Substitutions at the interface of a minibinder against a histidine kinase

The starting design was an 80-residue minibinder that laid two helices and a loop near its amino terminus against a histidine kinase from Hyphomonadaceae. All structures and outcomes described here were computed, and statements about binding express the predicted quality of the interface, untested by experiment.

The target, possibly a single domain of the kinase, had the sequence: MQPSLENVREAARLHCLRRMKILDSASDDAFDAITRAAARHFQTPIALVSLVDEKRQWFKSRVGLDVCETDREHSFCAHAVAMRDMFIVEDAQKDPRFQANPLVTGPPFIRFYAGAPINVNGYDLGTLCVIDTEPRTFSAVEQRELKRMAHLAKRQIKLKARMAGLEPVQALAPE

The starting binder had the sequence: SNHPKEMLKGMSKEQQIKMLKMFLVETLKLILELRLQIVQVRAKGGPDAEEKVEDLKDKLEDAQEELQDIREDLVEVANQ

The two are predicted to dock like this:
């Protein structure tokens, strides 16, 4: 783990994420509409709302992927969060950071990734991303479009958090 | 409610307050960074400057909400 200043910002980010009460929450039609719209608009087989937890990335919404989480170590989304910026890999097989990654060498055989950070309350909690099994470029126009869709995901996270704060405790109690 | 404290579970009340104060300071630094970026984007100008400033202002407003939320977390911990 890096020195305390970087750890404090990451700890503050995780604190923000946990306050949103989004991790491990039930499926949500609003988030699913965003991922379906992204997959359709960019014509990619995979689109995700991915949240970067301490040791995993967890998918609030997913199109074209059968798992609900993967290790943070292998996450493309974690790079976007660490950079606090749009992250694009045009061909993962030609990128030294990812060419040996199990998500590239095995299912889902990622080649292309573009992820727009979802900034909530000043912290990048995850990404809205689109993924393809074929290499691809991603233009400045497409980047702006993905960022606008990530803003919709941000607003849904904030709305969900506000709604959870309004519910009676007994309505939240049954686990 | 256990959600704001879940990351801080296992810490003493004093340790939780110390950690939350560190998060407060970090959020203030983030706010300062965003304000400086707005100044820099306006000074540089260009065809995308207005859109970049608007995005940064949205992030700035959100960071100010986080600051308030951390203050509320501090009050909640102090009252337990």
């Amino acid at each position: 783990m890096q020195p305390s200043l970087e750890n404090v910002r990451e700890a503050a980010r995780l604190h923000c994420l946990r306050r949103m009460k989004i991790l491990d929450s039930a499926s949500d039609d609003a988030f699913d509409a965003i991922t379906r719209a992204a997959a359709r608009h960019f014509q990619t087989p995979i689109a995700l709302v991915s949240l970067v937890d301490e040791k995993r990335q967890w998918f609030k919404s997913r199109v074209g992927l059968d798992v609900c989480e993967t290790d943070r170590e292998h996450s493309f989304c974690a790079h976007a969060v660490a950079m606090r910026d749009m992250f694009i890999v045009e061909d993962a097989q030609k990128d030294p950071r990812f060419q040996a990654n199990p998500l590239v060498t095995g299912p889902p055989f990622i080649r292309f990734y573009a992820g727009a950070p979802i900034n909530v309350n000043g912290y990048d909690l995850g990404t809205l991303c689109v993924i393809d099994t074929e290499p691809r470029t991603f233009s400045a126009v497409e980047q702006r479009e993905l960022k606008r869709m990530a803003h919709l995901a941000k607003r849904q996270i904030k709305l969900k958090a506000r709604m959870a704060g309004l519910e009676p405790v007994q309505a939240l109690a049954p686990e | 409610s256990n959600h704001p404290k879940e990351m801080l579970k296992g810490m003493s009340k004093e340790q939780q307050i110390k950690m939350l104060k560190m998060f407060l300071v970090e959020t203030l630094k983030l706010i300062l960074e965003l304000r400086l970026q707005i100044v820099q984007v306006r000074a540089k100008g260009g065809p995308d400057a207005e859109e970049k400033v608007e995005d940064l202002k949205d992030k700035l407003e959100d960071a100010q909400e986080e600051l308030q939320d951390i203050r509320e977390d501090l009050v909640e911990v102090a009252n337990q």

On the binder's first helix, Phe23 rested against target Ala11, Ala12 and His15, Glu26 and Glu33 formed salt bridges with target Arg9, and Thr27 and Leu30 met target Tyr123. The second helix turned a row of acidic side chains toward target Arg19, Lys154 and Lys158. Each variant was built on the best design so far, called the template, and compared with it.

The variant F23L/L30A was predicted to diminish binding greatly, and the binder could no longer be placed reliably on the target. Binder Phe23 had covered the small side chains of target Ala11 and Ala12, while binder Leu30 had lain over target Gly122 and Tyr123. Both substitutions reduced hydrophobic bulk, which probably left these patches poorly covered, although their effects could not be separated.

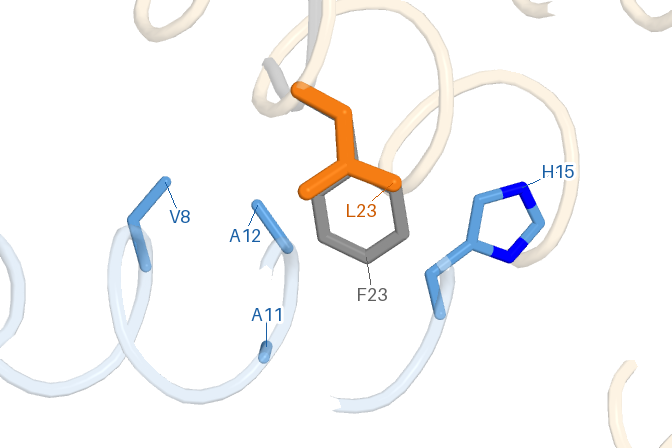
F23L, laid onto the template's pose, near target Ala11, Ala12 and His15, with the old side chain gray, the new one orange and target residues blue. These views use one predicted model apiece and draw its polar contacts as dashes; the text counts only contacts that most of the models share.

T27V scored below the template. The binder's threonine had formed a hydrogen bond with target Tyr123, and with valine no dependable binding arrangement emerged. Valine has nearly the same shape but carries a methyl in place of the hydroxyl, so the polar group was probably what mattered.

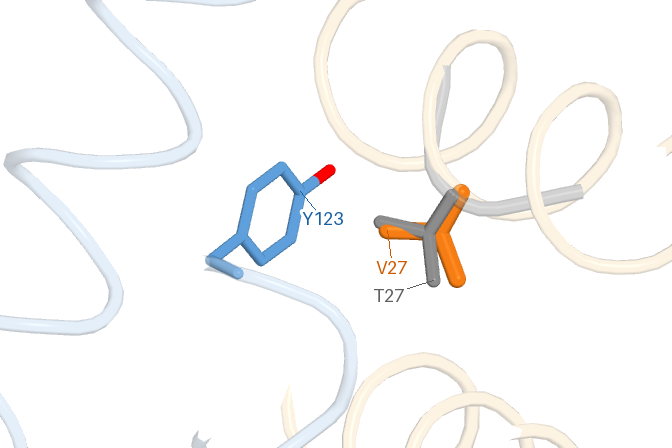
T27V beside target Tyr123.

For E26W/D62L, predicted binding was much weaker. Binder Glu26 had paired with target Arg9, and binder Asp62 with target Lys154 and Lys158. Neither tryptophan nor leucine can offset a positive charge, and the indole may also have been hard to accommodate. The variant's position on the target was uncertain, and neither substitution could be blamed alone.

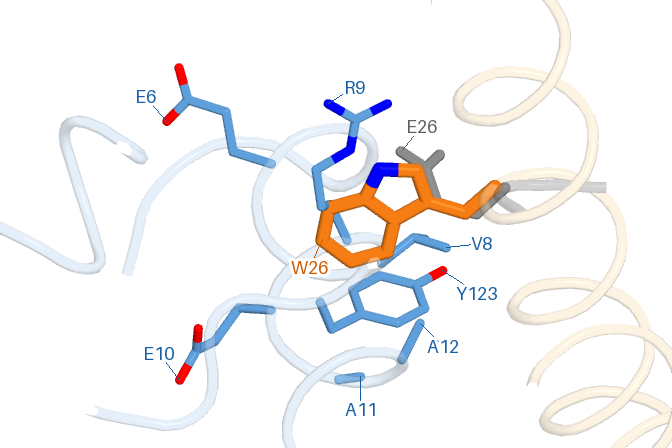
E26W, superimposed on the template's pose, near target Val8, Arg9, Ala12 and Tyr123.

The predicted effect of E26D/T27E was negative, and the complex was again poorly defined. Aspartate kept the charge at binder position 26 but had less reach toward target Arg9. Glutamate at position 27 put a longer, charged side chain where threonine had bonded to target Tyr123. Either change could have spoiled the fit.

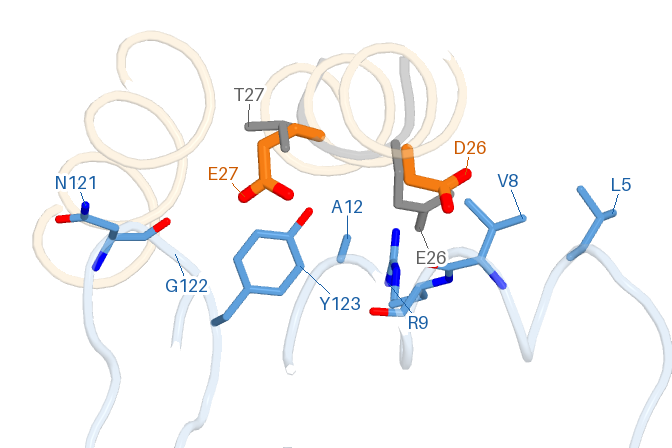
E26D/T27E, laid onto the template's pose, with target Arg9, Ala12 and Tyr123.

K5S/D69F was predicted to boost binding greatly and became the template. Binder Lys5 had made no consistent contact, whereas Ser5 lay against target His15. Binder Asp69 had touched target Arg19 and hydrogen-bonded to Asn121; Phe69 stayed against Arg19 and reached Leu166 and Glu167 in a target loop. An aromatic ring can cover both a leucine and the flat face of an arginine. The added packing apparently outweighed the loss of the hydrogen bonds from binder positions 69 and 66 to target Asn121, though this variant did not show each substitution's share.

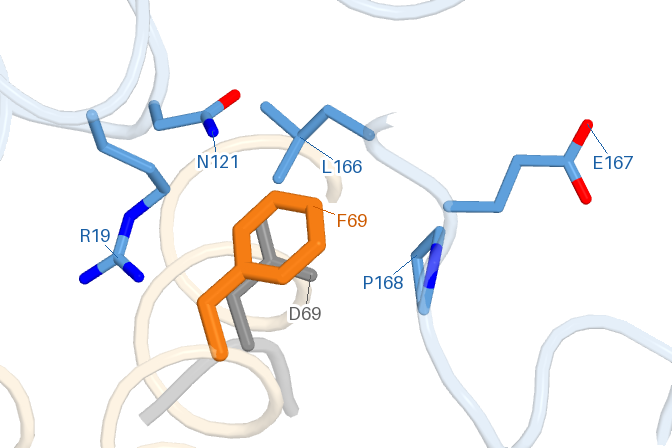
D69F among target Arg19, Asn121, Leu166, Glu167 and Pro168.

M7V/A63L scored far below the new template. Binder Met7 had contacted target Ala11 and Leu14, but the shorter valine reached only Leu14. Binder Ala63 had just grazed target Asn121 and Gly122, while leucine sat against Gly122, and the salt bridge from binder Asp58 to target Lys154 disappeared. The loop may have lost useful coverage, or the leucine may have shifted the second helix.

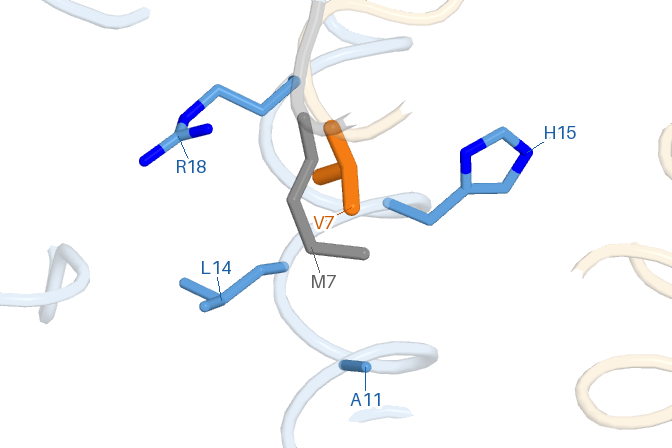
M7V near target Ala11, Leu14 and His15.

With P4I/E26D, predicted binding was far weaker, and no trustworthy placement was found. Binder Pro4 had only brushed target His15 and Arg19, though its rigid ring may have shaped the loop. Shortening binder Glu26, a partner of target Arg9, had now accompanied two losses. This suggested that its length mattered, but E26D was never tested alone.

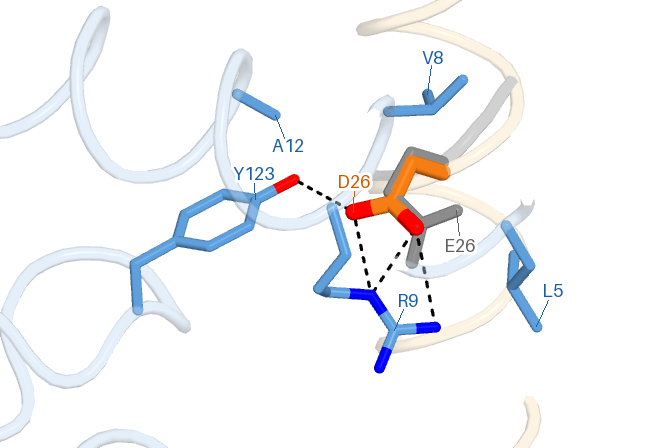
E26D near target Val8, Arg9 and Ala12.

K59R/D73L was markedly inferior by the score. Binder Arg59 made fuller contact with target Asn119 than lysine had. However, binder Asp73 had supplied a hydrogen bond to target His15 and a salt bridge to Arg19, and leucine kept only a glancing contact with His15. Binder Phe69 also parted from target Leu166. These losses probably outweighed the gains, which included restored contacts from binder Met7 to target His15 and from binder Glu66 to target Asn121.

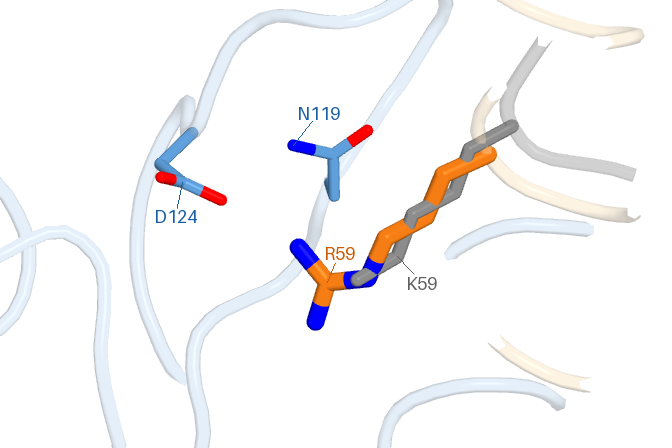
K59R beside target Asn119 and Asp124.

E66H had a strongly negative predicted effect. Binder Glu66 had fitted among target Cys16, Asn121 and Tyr123 while forming a salt bridge with Arg19. With histidine, the binder had no well-defined position. A mostly neutral ring presumably could reproduce neither the charge nor the flexible reach of glutamate.

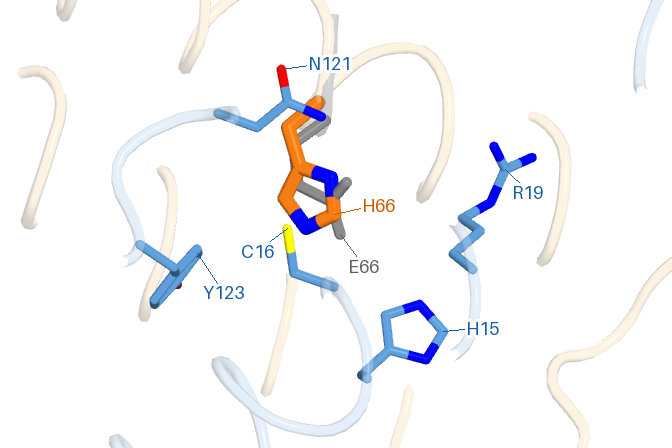
E66H among target Cys16, Arg19, Asn121 and Tyr123.

E65D scored about level with the template and was not carried forward. Like glutamate, the binder's aspartate formed a salt bridge with target Lys158. It also touched target Pro168 and hydrogen-bonded to Gln170, while binder Leu30 gained contact with target Arg9. The extra contacts brought no evident benefit, and either acid seemed adequate here.

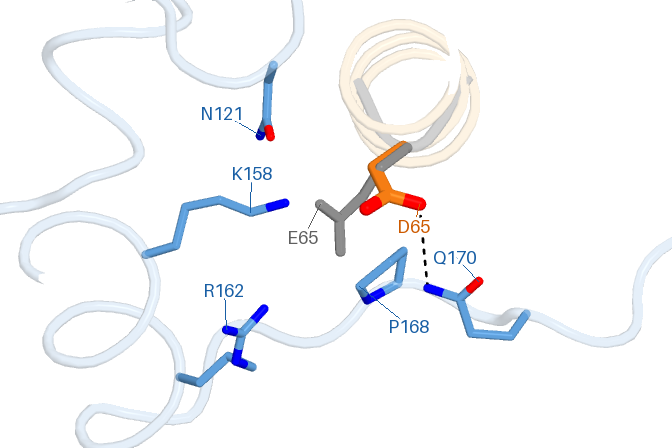
E65D near target Lys158, Pro168 and Gln170.

L20N/L30M was predicted to diminish binding. Binder Leu20 had leaned on target His15, which the polar asparagine scarcely reached. Methionine at binder position 30 kept leucine's contacts with target Gly122 and Tyr123. The visible loss was therefore at position 20, although a cost from the more flexible methionine could not be excluded.

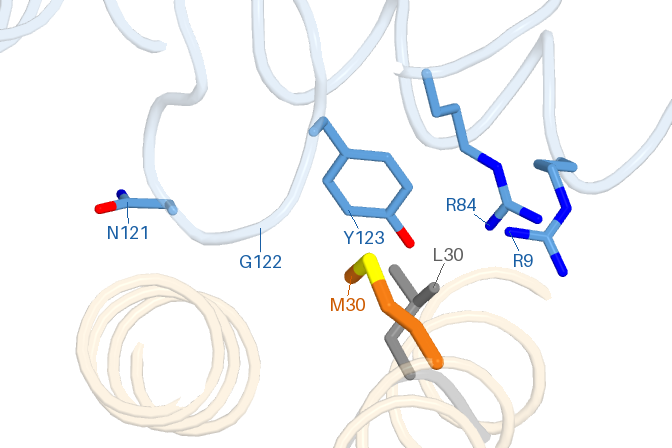
L30M near target Arg9, Gly122 and Tyr123.

L30Q was inferior to the template by the score. The binder's glutamine still met target Gly122 and Tyr123 and added a hydrogen bond to the tyrosine, which binder Glu26 now touched as well. Binder Glu33, however, lost its salt bridges to target Arg9 and Arg84. The new bond apparently did not repay that disturbance or the cost of partly burying an amide.

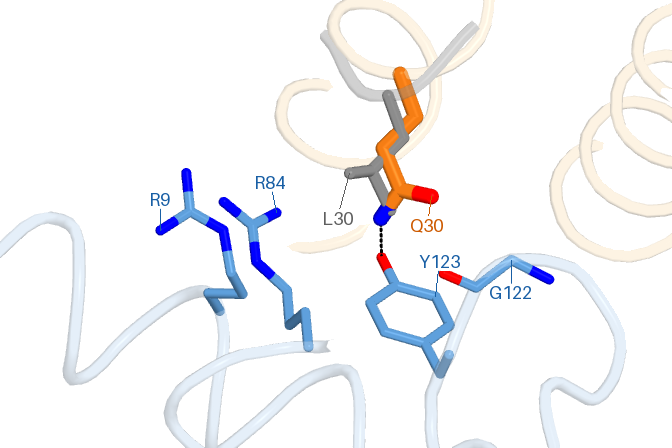
L30Q with target Arg9, Arg84, Gly122 and Tyr123.

Predicted binding was much weaker with E66D, and the modelled complex was unreliable. Aspartate retained the charge of binder Glu66 but was shorter by one methylene. Charge alone was thus insufficient, and the side chain probably needed its full length to reach target Arg19 while lying against Cys16, Asn121 and Tyr123.

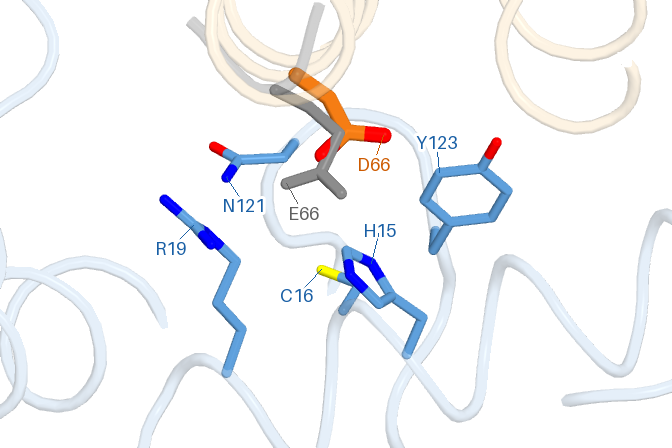
E66D beside target Cys16, Arg19, Asn121 and Tyr123.

E66R also scored far below the template and gave no credible placement. It replaced an acidic partner of target Arg19 with a larger, positive side chain, inviting repulsion and crowding. Together, the three substitutions at binder position 66 implied a need for both the charge and the dimensions of glutamate.

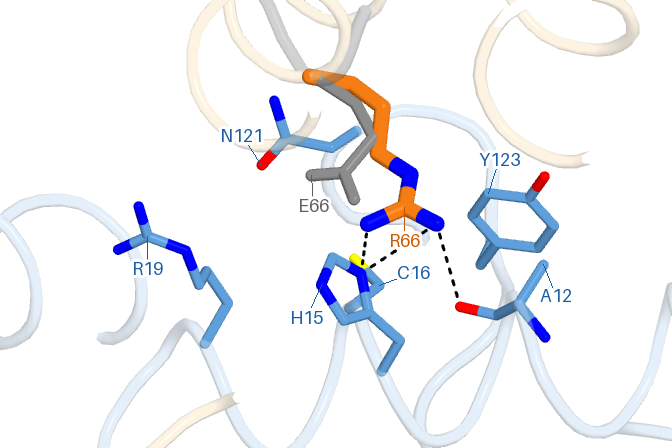
E66R near target His15, Cys16, Arg19 and Tyr123.

The predicted effect of M7Y/D58E was positive, and both substitutions joined K5S/D69F in the template. Binder Tyr7 kept methionine's contacts with target Ala11 and Leu14 and extended to His15. Binder Glu58 preserved the salt bridge to target Lys154 and added packing and a hydrogen bond with His151. The broader ring and the longer acid each reached further without surrendering an existing partner, and either could have produced the gain.

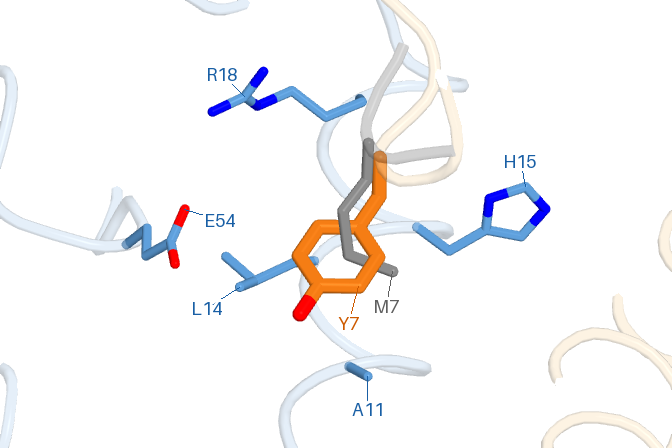
M7Y beside target Ala11, Leu14 and His15.

F69H was predicted to diminish binding sharply. In the template, binder Phe69 spanned target Arg19, Leu166, Glu167 and Pro168, whereas histidine retained only Arg19. Binder Glu65 and Glu72 also lost contact with target Pro168, and Glu72 lost its hydrogen bond to the backbone of target Val169. This single substitution suggested that the larger, nonpolar phenyl ring held the target loop where neighboring binder residues could engage it.

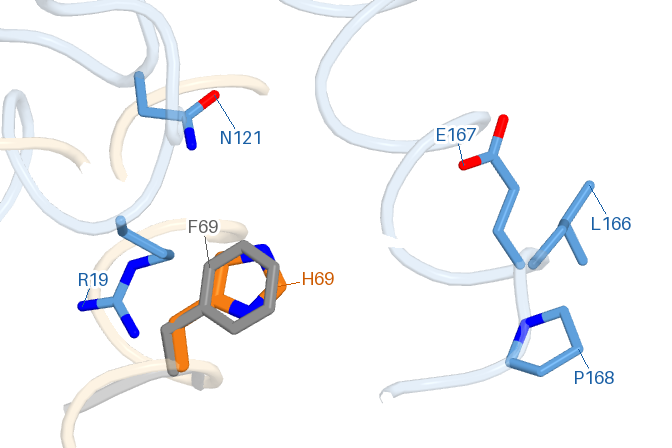
F69H with target Arg19, Leu166, Glu167 and Pro168.

L30I scored above the template and was kept. The binder's isoleucine maintained leucine's contacts with target Gly122 and Tyr123 and also lay against Arg9. Because the two residues are hydrophobic isomers, the gain probably came from shape, with branching nearer the backbone suiting this surface better.

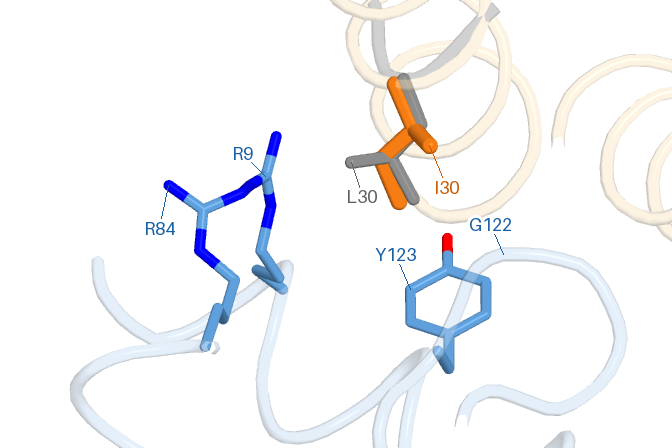
L30I among target Arg9, Arg84, Gly122 and Tyr123.

The best design overall was therefore K5S/M7Y/L30I/D58E/D69F, which scored far above the starting design and had a confidently predicted interface. Its sequence was: SNHPSEYLKGMSKEQQIKMLKMFLVETLKIILELRLQIVQVRAKGGPDAEEKVEDLKEKLEDAQEELQFIREDLVEVANQ

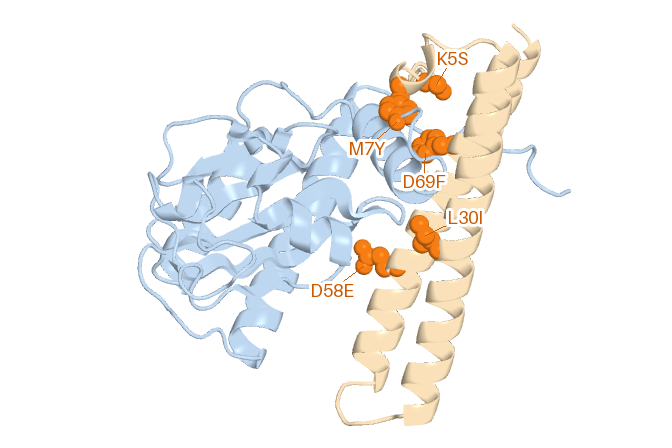
The final complex, with the target pale blue, the binder pale orange and side chains that differ from the start as orange spheres.

Taken together, the predictions favored a binder that met the target's basic residues with well-placed acids. Binder Glu26 and Glu33 paired with target Arg9, and Glu33 also with target Arg84. Binder Glu58, Asp62 and Glu65 served target Lys154 and Lys158, while binder Glu66 and Asp73 engaged target Arg19. Position 66 tolerated none of the replacements tried, whereas position 65 accepted either acid.

Among these charges, the predictions favored close nonpolar packing: binder Phe69 against target Arg19 and the loop from Leu166 to Pro168, and binder Ile30 over target Gly122 and Tyr123, with the hydroxyl of binder Thr27 bonding to that tyrosine. Paired substitutions gave less direct support for large side chains at binder Tyr7, Leu20 and Phe23, along the target helix from Ala11 to His15. The changes to avoid, by these predictions, were shrinking the packing residues or making them more polar, removing the hydroxyl at position 27, altering the length or charge of Glu66, and exchanging salt-bridging acids for hydrophobic side chains.